Client: The target is a polyketide cyclase/dehydrase/lipid transport protein from Chitinophagaceae.

Target sequence: MYRIFLMLMLFTGAKVNAQMTAAQKFHWDADTAAVFSVKSLPVWDLIKETGKWNEISNGYVQSVTVMGDHPNQTRVVKFADGKERKDLVAQYQPEYKMIVLKLAAPLPAGIKEGVMAFYVTNKEAGGSELRITIVVKGEDVPKAALVEELKQEAAAYLKGVSARVSGK

Starting nanobody, numbered sequentially: QVQLQESGGGLVQAGGSLRLSCAASGTIEDDFIMGWYRQAPGKQREWVAGIFFYGDTRYADFVKGRFTISRDNAKNTVFLQMNSLKPEDTAVYYCNRREFGGNDDDGPWGKGTQVTVSS

Predicted starting complex, target first:
């Protein structure tokens, strides 16, 4: 499966605008989104609390421990399967309703960099969108494995945020 | 390392217009966001506008409707069109860039360009 093909399959509800722009400008390994009927601020209010992402992960994340403040806040993420990962909150930009995470050392063998960007926009037709983009640099096999793991994590956040903004 | 140079400021009467430019010494196609900020004397630097790599734009509430941010990747330049200027828009204006994999607080701010709006 090619990355572009997978991206198109993931964006059936909002694919036209995001697919064209993303495919033309950047070589993302994954680019996925969810749309909501609420405006962007309620969505931002959920993700801006980087220590509470277990609450928006649809059960994928067990806990998040935060160290430090922005800029350069770090996190330890414990997943439901018992694995842990350390992240750097590399960019925390409320004016753009955007958060960029980098995987912190130690990285998986064969991986040089892992980046997840989260950003929220208002839609002109009404409602909002949370978009998650992923770039991984590394050797082909470990890169493919990490991309798949990060895609599963991203999907969990999109589902968890959708549940939180649509109901109680 | 890409350097940014702001220009286009000056003295203008209230209600007038200015167009600010931010020229980069290299390509800006890899910049995730290009933004404008301003700082008036005795005040903190505040965000004005930003443009994402895919063309989406964001504006601070105080400038919505009066300013337009744009980019020209062929010229490695970002613009801020400022219309209906008010005395409270008087400030030094700075541009900056954010790469996709970049960090907050990287690099010092440049000198900016002075905008002065007289009543």
């Amino acid at each position: 499966m090619y990355r572009i093909f997978l991206m198109l399959m993931l964006f059936t509800g909002a694919k036209v605008n995001a697919q064209m722009t993303a495919a033309q400008k950047f070589h993302w390994d994954a680019d996925t989104a969810a749309v909501f009927s609420v405006k962007s601020l309620p969505v931002w209010d959920l993700i801006k609390e980087t220590g509470k992402w277990n609450e928006i992960s649809n059960g994928y994340v067990q806990s998040v421990t935060v160290m430090g403040d922005h800029p350069n806040q770090t996190r330890v993420v414990k997943f439901a399967d018992g694995k842990e990962r350390k992240d750097l909150v590399a960019q925390y930009q409320p004016e753009y309703k955007m958060i960029v995470l980098k995987l912190a050392a130690p990285l998986p063998a064969g991986i040089k960099e892992g980046v997840m960007a989260f950003y929220v926009t208002n839609k002109e037709a009404g409602g909002s969108e949370l978009r998650i983009t992923i770039v991984v640099k590394g050797e082909d096999v470990p890169k493919a494995a990490l991309v798949e793991e990060l895609k599963q994590e991203a999907a969990a956040y999109l589902k968890g945020v959708s549940a939180r903004v649509s109901g109680k | 390392q890409v350097q940014l140079q702001e220009s286009g400021g000056g003295l203008v009467q209230a209600g007038g217009s200015l167009r600010l430019s931010c020229a980069a010494s290299g390509t800006i196609e890899d910049d995730f966001i290009m933004g404008w900020y301003r700082q008036a004397p005795g005040k903190q630097r505040e965000w004005v506008a930003g443009i994402f790599f895919y063309g989406d734009t964001r504006y601070a509430d105080f400038v919505k409707g009066r300013f337009t941010i744009s980019r020209d990747n062929a010229k490695n330049t970002v613009f801020l069109q400022m219309n209906s200027l008010k005395p409270e828009d008087t400030a030094v204006y700075y541009c900056n860039r954010r790469e996709f994999g970049g960090n907050d607080d990287d690099g010092p701010w440049g000198k900016g360009t002075q905008v002065t709006v007289s009543s």

Consultant: Every structure and binding outcome here is a computed prediction, with no measured affinity behind it.

Client: The first round changes the nanobody's tyrosine 54 to arginine and glycine 102 to lysine. Tyr54, in CDR2, rests on target Tyr119, while the backbone of Gly102, in CDR3, hydrogen-bonds to target Gln91. What happens?

Consultant: The pair ranks far worse than the start, with no reliable bound arrangement. Both changes add positive charge, but their effects cannot be separated here.

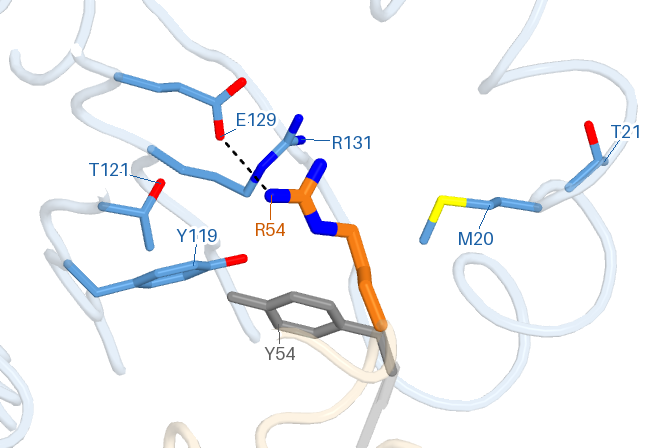
Tyrosine 54 to arginine near target Tyr119 and Arg131, with the old side chain gray, the new one orange and target residues blue. Dashes in these pictures mark polar contacts in a single prediction; some don't hold up in repeat predictions, and the text doesn't count them.

Client: What about aspartate 30 to histidine with tyrosine 54 to methionine? Asp30, in CDR1, only grazes target Phe26, and Tyr54 has its contact with target Tyr119.

Consultant: Predicted binding is greatly reduced. The model cannot place this variant convincingly, so no contacts show which change matters. The start remains the current lead.

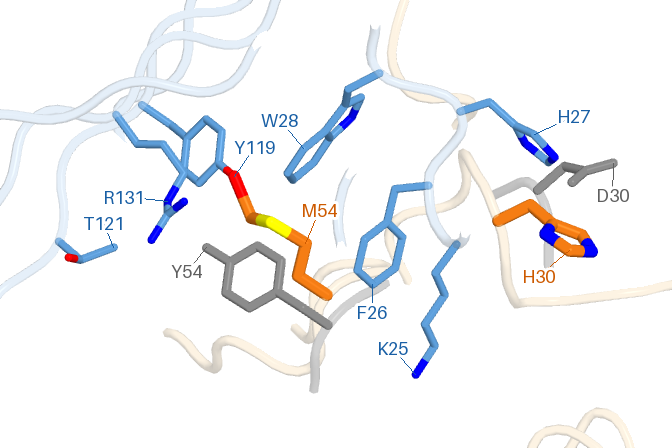
Tyrosine 54 to methionine and aspartate 30 to histidine, with target Phe26, Trp28 and Tyr119.

Client: And tyrosine 54 to arginine alone, replacing the ring that lies against target Tyr119?

Consultant: That ranks worse than the start. The arginine forms a salt bridge with target Asp31 and packs against target Phe26 and Arg131, which puts two positive charges close together. Binder Phe32 also loses target Met98 and Tyr119. Repulsion and lost packing may outweigh the salt bridge in this setting.

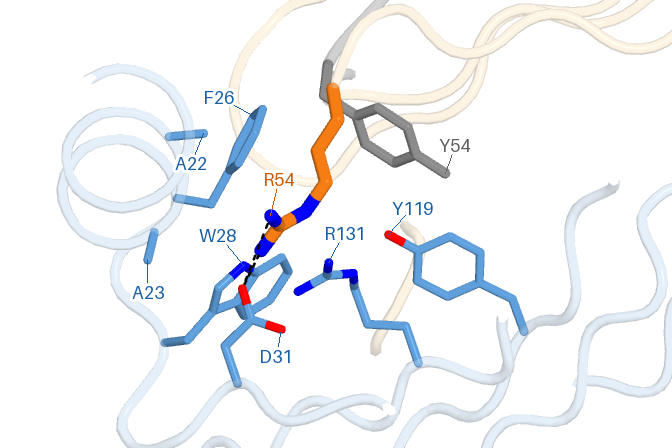
Tyrosine 54 to arginine among target Phe26, Asp31, Tyr119 and Arg131.

Client: Next come aspartate 31 to glutamate, phenylalanine 53 to methionine, tyrosine 54 to arginine and glycine 101 to leucine. On the target, binder Asp31 brushes Phe26, Phe53 packs against Phe26 and Trp28, Tyr54 meets Tyr119, and Gly101's backbone hydrogen-bonds to Lys102.

Consultant: The modelled interface improves, and this becomes the current lead. Leu101 keeps the backbone bond and adds packing against target Phe26, Val115 and Val135. Glu31 reaches target Phe26, Met53 lies against target Phe26 and Tyr119, and Arg54 pairs with target Asp31 while hydrogen-bonding to Tyr119. Covering hydrophobic surface with leucine plausibly helps, though no single change can take the credit. Since Arg54 ranks worse alone, its companions evidently matter.

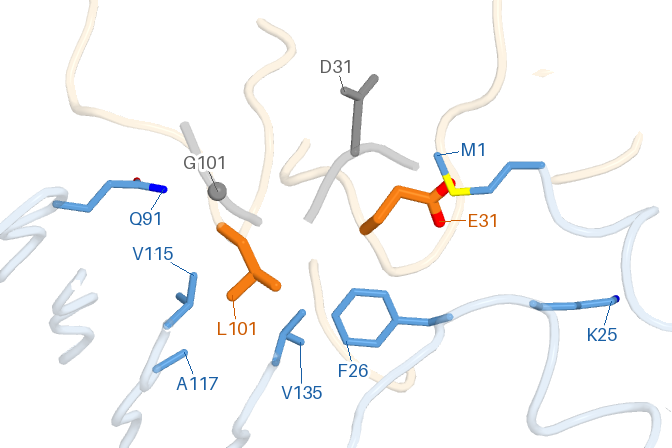
Glycine 101 to leucine and aspartate 31 to glutamate, with target Phe26, Val115 and Val135.

Client: On that lead, how about aspartate 30 to serine and phenylalanine 32 to tyrosine? Asp30 skims target Phe26, and Phe32 now has no stable contact.

Consultant: This ranks better, and both changes are carried forward. Neither new residue engages the target more than the old one. Elsewhere, binder Arg98 gains packing with target Gln91 and Gln93, while a few other contacts lapse. The benefit may be indirect; the contacts do not explain it.

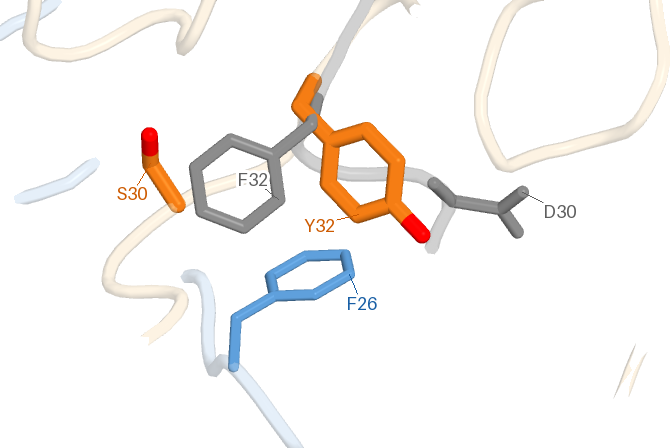
Aspartate 30 to serine and phenylalanine 32 to tyrosine near target Phe26, with the earlier binder overlaid on the new pose.

Client: What does isoleucine 28 to alanine do? This CDR1 residue lightly touches target Lys25 and Phe26.

Consultant: Predicted binding is essentially unchanged, so the current lead keeps its isoleucine. Alanine makes no lasting contact, suggesting that those light touches contribute little.

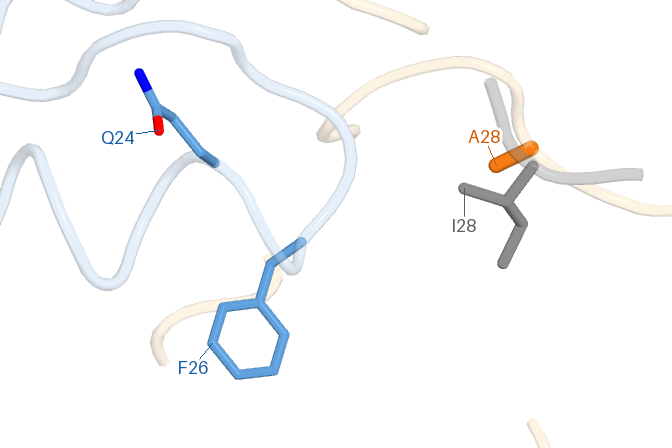
Isoleucine 28 to alanine beside target Gln24 and Phe26.

Client: And phenylalanine 52 to isoleucine? Its ring, in CDR2, packs against target Tyr96 and Tyr119.

Consultant: The design ranks far worse. Isoleucine still reaches target Tyr96 but loses Tyr119, and binder Arg98 loses its packing on the two target glutamines. A broad, flat ring probably spans the two tyrosines in a way that a shorter, branched side chain cannot.

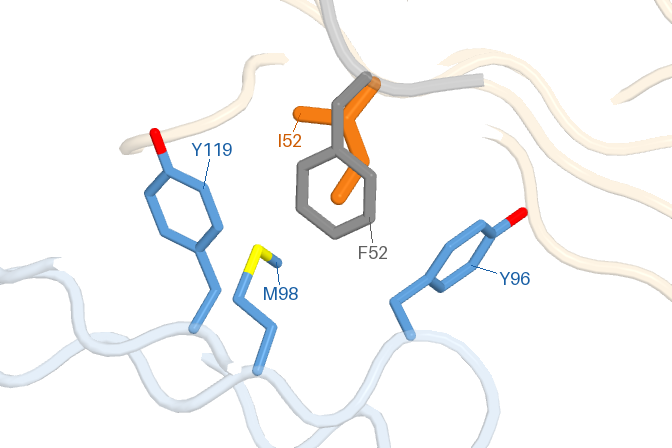
Phenylalanine 52 to isoleucine with target Tyr96, Met98 and Tyr119.

Client: Now take isoleucine 28 to glutamine, isoleucine 33 to phenylalanine, phenylalanine 52 to valine and leucine 101 to aspartate. On the target, Ile28 grazes Lys25 and Phe26, Ile33 rests on Tyr96 and Met98, and Phe52 spans Tyr96 and Tyr119. Leu101 covers Val115 and Val135 and bonds to Lys102 through its backbone.

Consultant: The modelled interface deteriorates sharply, and no dependable pose emerges. Valine may share isoleucine's shortcoming at 52, and aspartate would bring a charge to a hydrophobic patch. Both are plausible reasons, but neither is isolated.

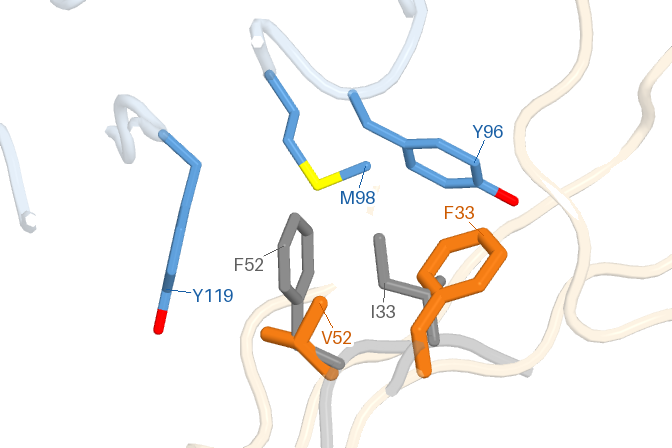
Isoleucine 33 to phenylalanine and phenylalanine 52 to valine, overlaid on the earlier pose beside target Tyr96, Met98 and Tyr119.

Client: In CDR3, what about phenylalanine 100 to isoleucine and asparagine 103 to serine? Phe100 packs against target Met98, Ala117 and Tyr119, with a backbone bond to Gln91. Asn103 hydrogen-bonds to target Lys102.

Consultant: Predicted binding is reduced. Ile100 retains the backbone bond but packs only against target Ala117. Ser103 loses the lysine bond and merely brushes target Ala90 and Gln91. Both replacements are smaller, so lost reach at either site could be responsible.

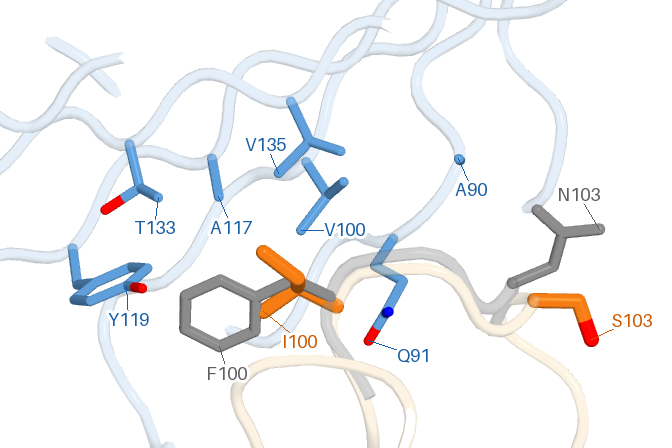
Phenylalanine 100 to isoleucine and asparagine 103 to serine, with target Gln91, Ala117 and Tyr119.

Client: Consider glutamate 31 to aspartate, methionine 53 to arginine, leucine 101 to phenylalanine and glycine 102 to lysine. On the target, Glu31 and Met53 touch Phe26, and Glu31 also hydrogen-bonds to Tyr119. Leu101 covers the two valines and bonds to Lys102, and Gly102's backbone bonds to Gln91.

Consultant: Together they rank worse than the current lead. The shorter aspartate loses the bond to target Tyr119, and Phe101 still covers the valines but loses the backbone bond to target Lys102. Arg53 keeps its packing, and the new lysine keeps the bond to target Gln91. The two missing hydrogen bonds may account for the drop.

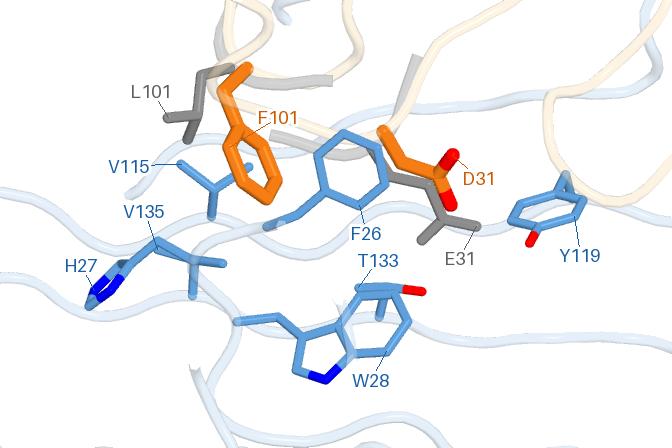
Leucine 101 to phenylalanine and glutamate 31 to aspartate, with target Phe26, Val115, Tyr119 and Val135.

Client: How does glutamate 99 to aspartate fare? Glu99 hydrogen-bonds to target Gln91 through its backbone.

Consultant: It ranks far worse, with no trustworthy docked structure. The charge is the same and the side chain just one carbon shorter, so a backbone contact does not explain this. Aspartate might favor a different CDR3 shape.

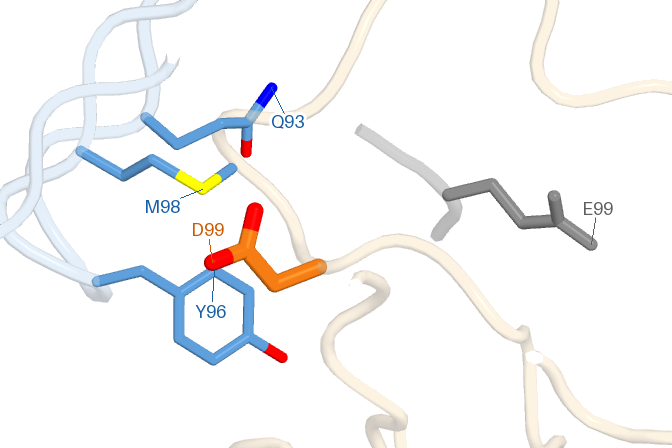
Glutamate 99 to aspartate, overlaid on the earlier pose near target Gln93, Tyr96 and Met98.

Client: What of glycine 50 to histidine with arginine 54 to proline, both in CDR2? Gly50 just reaches target Tyr96. Arg54 packs against target Trp28 and Arg131, pairs with target Asp31 and hydrogen-bonds to target Tyr119.

Consultant: Predicted binding is much reduced, and the binder's placement becomes uncertain. Proline cannot supply arginine's polar contacts and restricts the backbone, while histidine may crowd the space glycine leaves. Either could be at fault.

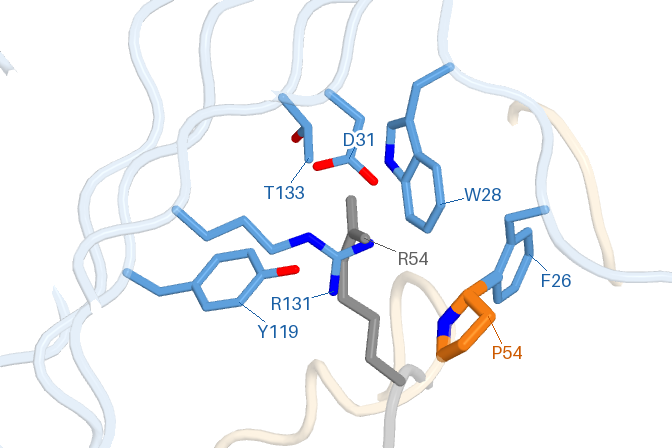
Arginine 54 to proline among target Trp28, Asp31, Tyr119 and Arg131.

Client: And glutamate 29 to glutamine? In the current lead, this CDR1 residue forms a salt bridge with target Lys137.

Consultant: The modelled interface deteriorates. Gln29 only skims target Ala22, and binder Arg54 loses its bond to target Tyr119. Glutamine has a similar shape but no charge, so the lost electrostatic attraction is a likely contributor.

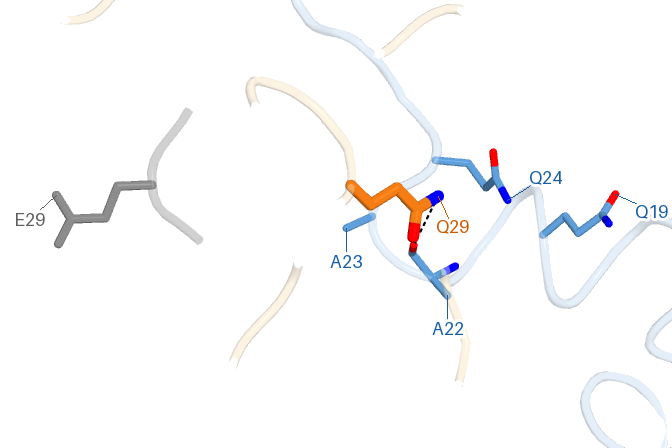
Glutamate 29 to glutamine near target Ala22 and Gln24, with the earlier binder overlaid on the new pose.

Client: Next are glutamate 31 to tyrosine and arginine 58 to leucine. Glu31 touches target Phe26 and bonds to Tyr119. Arg58 lies against target Tyr96 and hydrogen-bonds to target Thr121 and the backbone of Val120.

Consultant: This variant ranks far worse, and the binder shifts. Tyr31 has no stable contact, and Leu58 keeps only the packing on target Tyr96, as its side chain cannot hydrogen-bond. Binder Phe100 also loses target Gln91, Met98 and Tyr119. Removing polar anchors may let the whole interface slip.

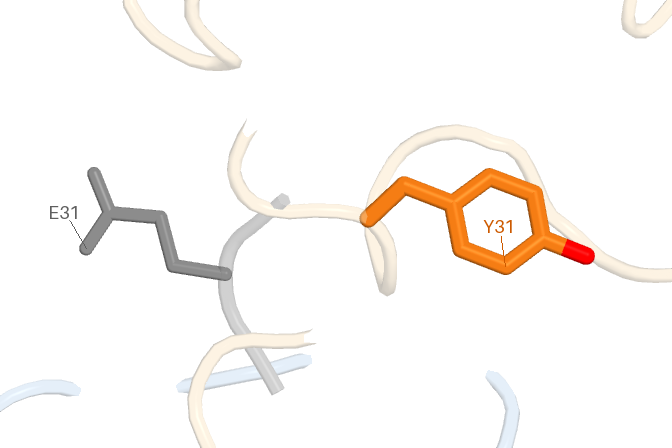
Glutamate 31 to tyrosine, with the earlier binder overlaid on the new pose and no target residue near enough to draw.

Client: What about glycine 107 to valine? It sits in CDR3 with no lasting target contact.

Consultant: Predicted binding is improved, making this the current lead. Valine does not engage the target either, but binder Glu31 gains packing on target Tyr119, Met53 on target Trp28, and Arg58 regains a bond to the backbone of target Tyr96. Replacing a flexible glycine may steady the loop, though that is only an inference.

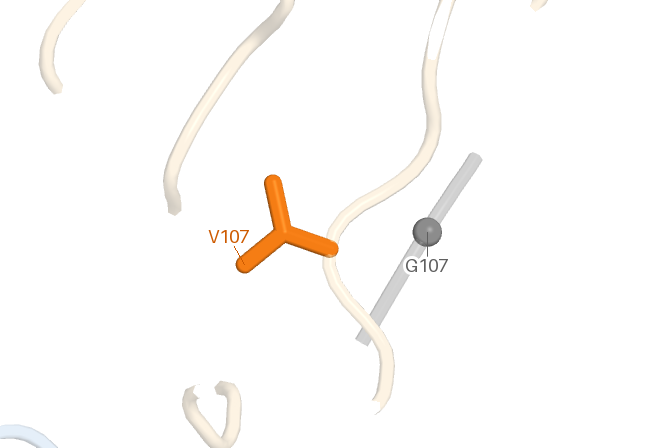
Glycine 107 to valine, with no target residue close enough to show.

Client: Then there are glutamate 29 to serine, serine 30 to aspartate, aspartate 56 to serine and asparagine 103 to proline. On the target, Glu29 now only brushes Lys25 and Phe26, Ser30 grazes Phe26, Asp56 packs against and hydrogen-bonds to Thr121, and Asn103 bonds to Lys102.

Consultant: The combination ranks far worse, and the pose moves. Positions 29 and 30 lose touch with the target, Ser56 and Pro103 lose their predecessors' hydrogen bonds, and binder Glu31 comes away from target Trp28 and Tyr119. Weakened anchoring across all three loops is plausible, with no single change to blame.

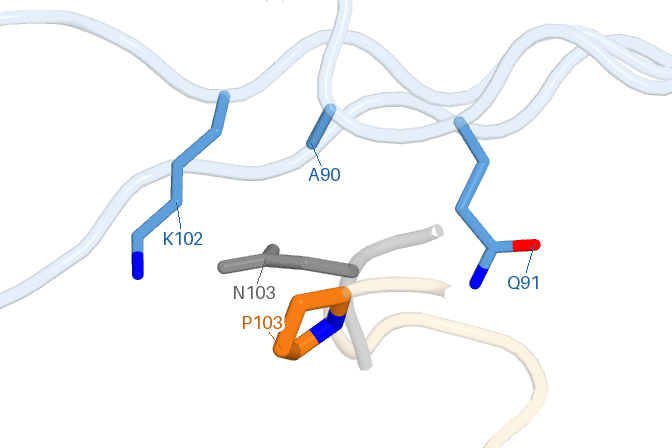
Asparagine 103 to proline beside target Ala90, Gln91 and Lys102.

Client: And arginine 98 to proline? This CDR3 arginine packs against and hydrogen-bonds to target Gln91 and Gln93.

Consultant: Predicted binding is sharply reduced, and no credible complex results. Proline lacks arginine's reach and hydrogen-bond donors, and it may distort the stretch of backbone that follows.

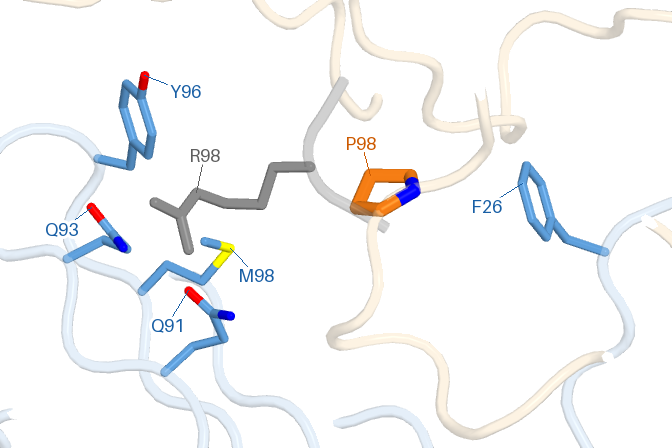
Arginine 98 to proline with target Gln91, Gln93 and Tyr96.

Client: Which design comes out best overall?

Consultant: The one completed by glycine 107 to valine, which also carries Ser30, Glu31, Tyr32, Met53, Arg54 and Leu101. It ranks far better than the start, and its interface is predicted with confidence.

Final sequence: QVQLQESGGGLVQAGGSLRLSCAASGTIESEYIMGWYRQAPGKQREWVAGIFMRGDTRYADFVKGRFTISRDNAKNTVFLQMNSLKPEDTAVYYCNRREFLGNDDDVPWGKGTQVTVSS

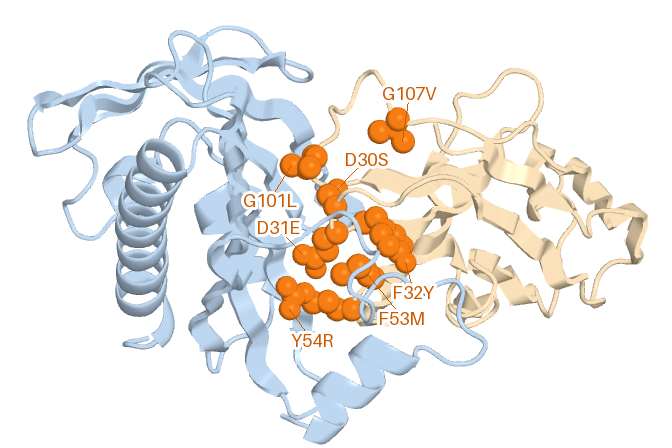
The final complex, with the target pale blue, the binder pale orange and side chains that differ from the start as orange spheres.

Client: So what does this target want from a binder?

Consultant: The predictions favor hydrophobic cover bordered by polar anchors. Binder Phe52 spans target Tyr96 and Tyr119, with Ile33 and framework Trp47 also meeting Tyr96. Phe100 covers target Met98, Ala117 and Tyr119, Leu101 covers target Val115 and Val135, and Met53 meets target Phe26 and Trp28. The case for a ring is clearest at 52.

For anchors, they favor a CDR3 that runs along target Ala90 to Gln93, using Arg98, Asp104 and backbone hydrogen bonds, with Asn103 reaching target Lys102. Binder Glu31 and Arg54 bond to target Tyr119, and Asp56 and Arg58 to target Thr121. Arg54 also pairs with target Asp31, but sits near Arg131 and appears to depend on the changes made with it. Away from direct contact, valine is favored over glycine at 107.

The predictions argue against small branched residues at 52, neutralizing Glu29, shortening Glu99 and placing proline at 98. On the weaker evidence of combined changes, they also discourage a charge at 101, a smaller residue at 100 and removing the hydrogen-bonding side chains at 31, 54, 56, 58 and 103.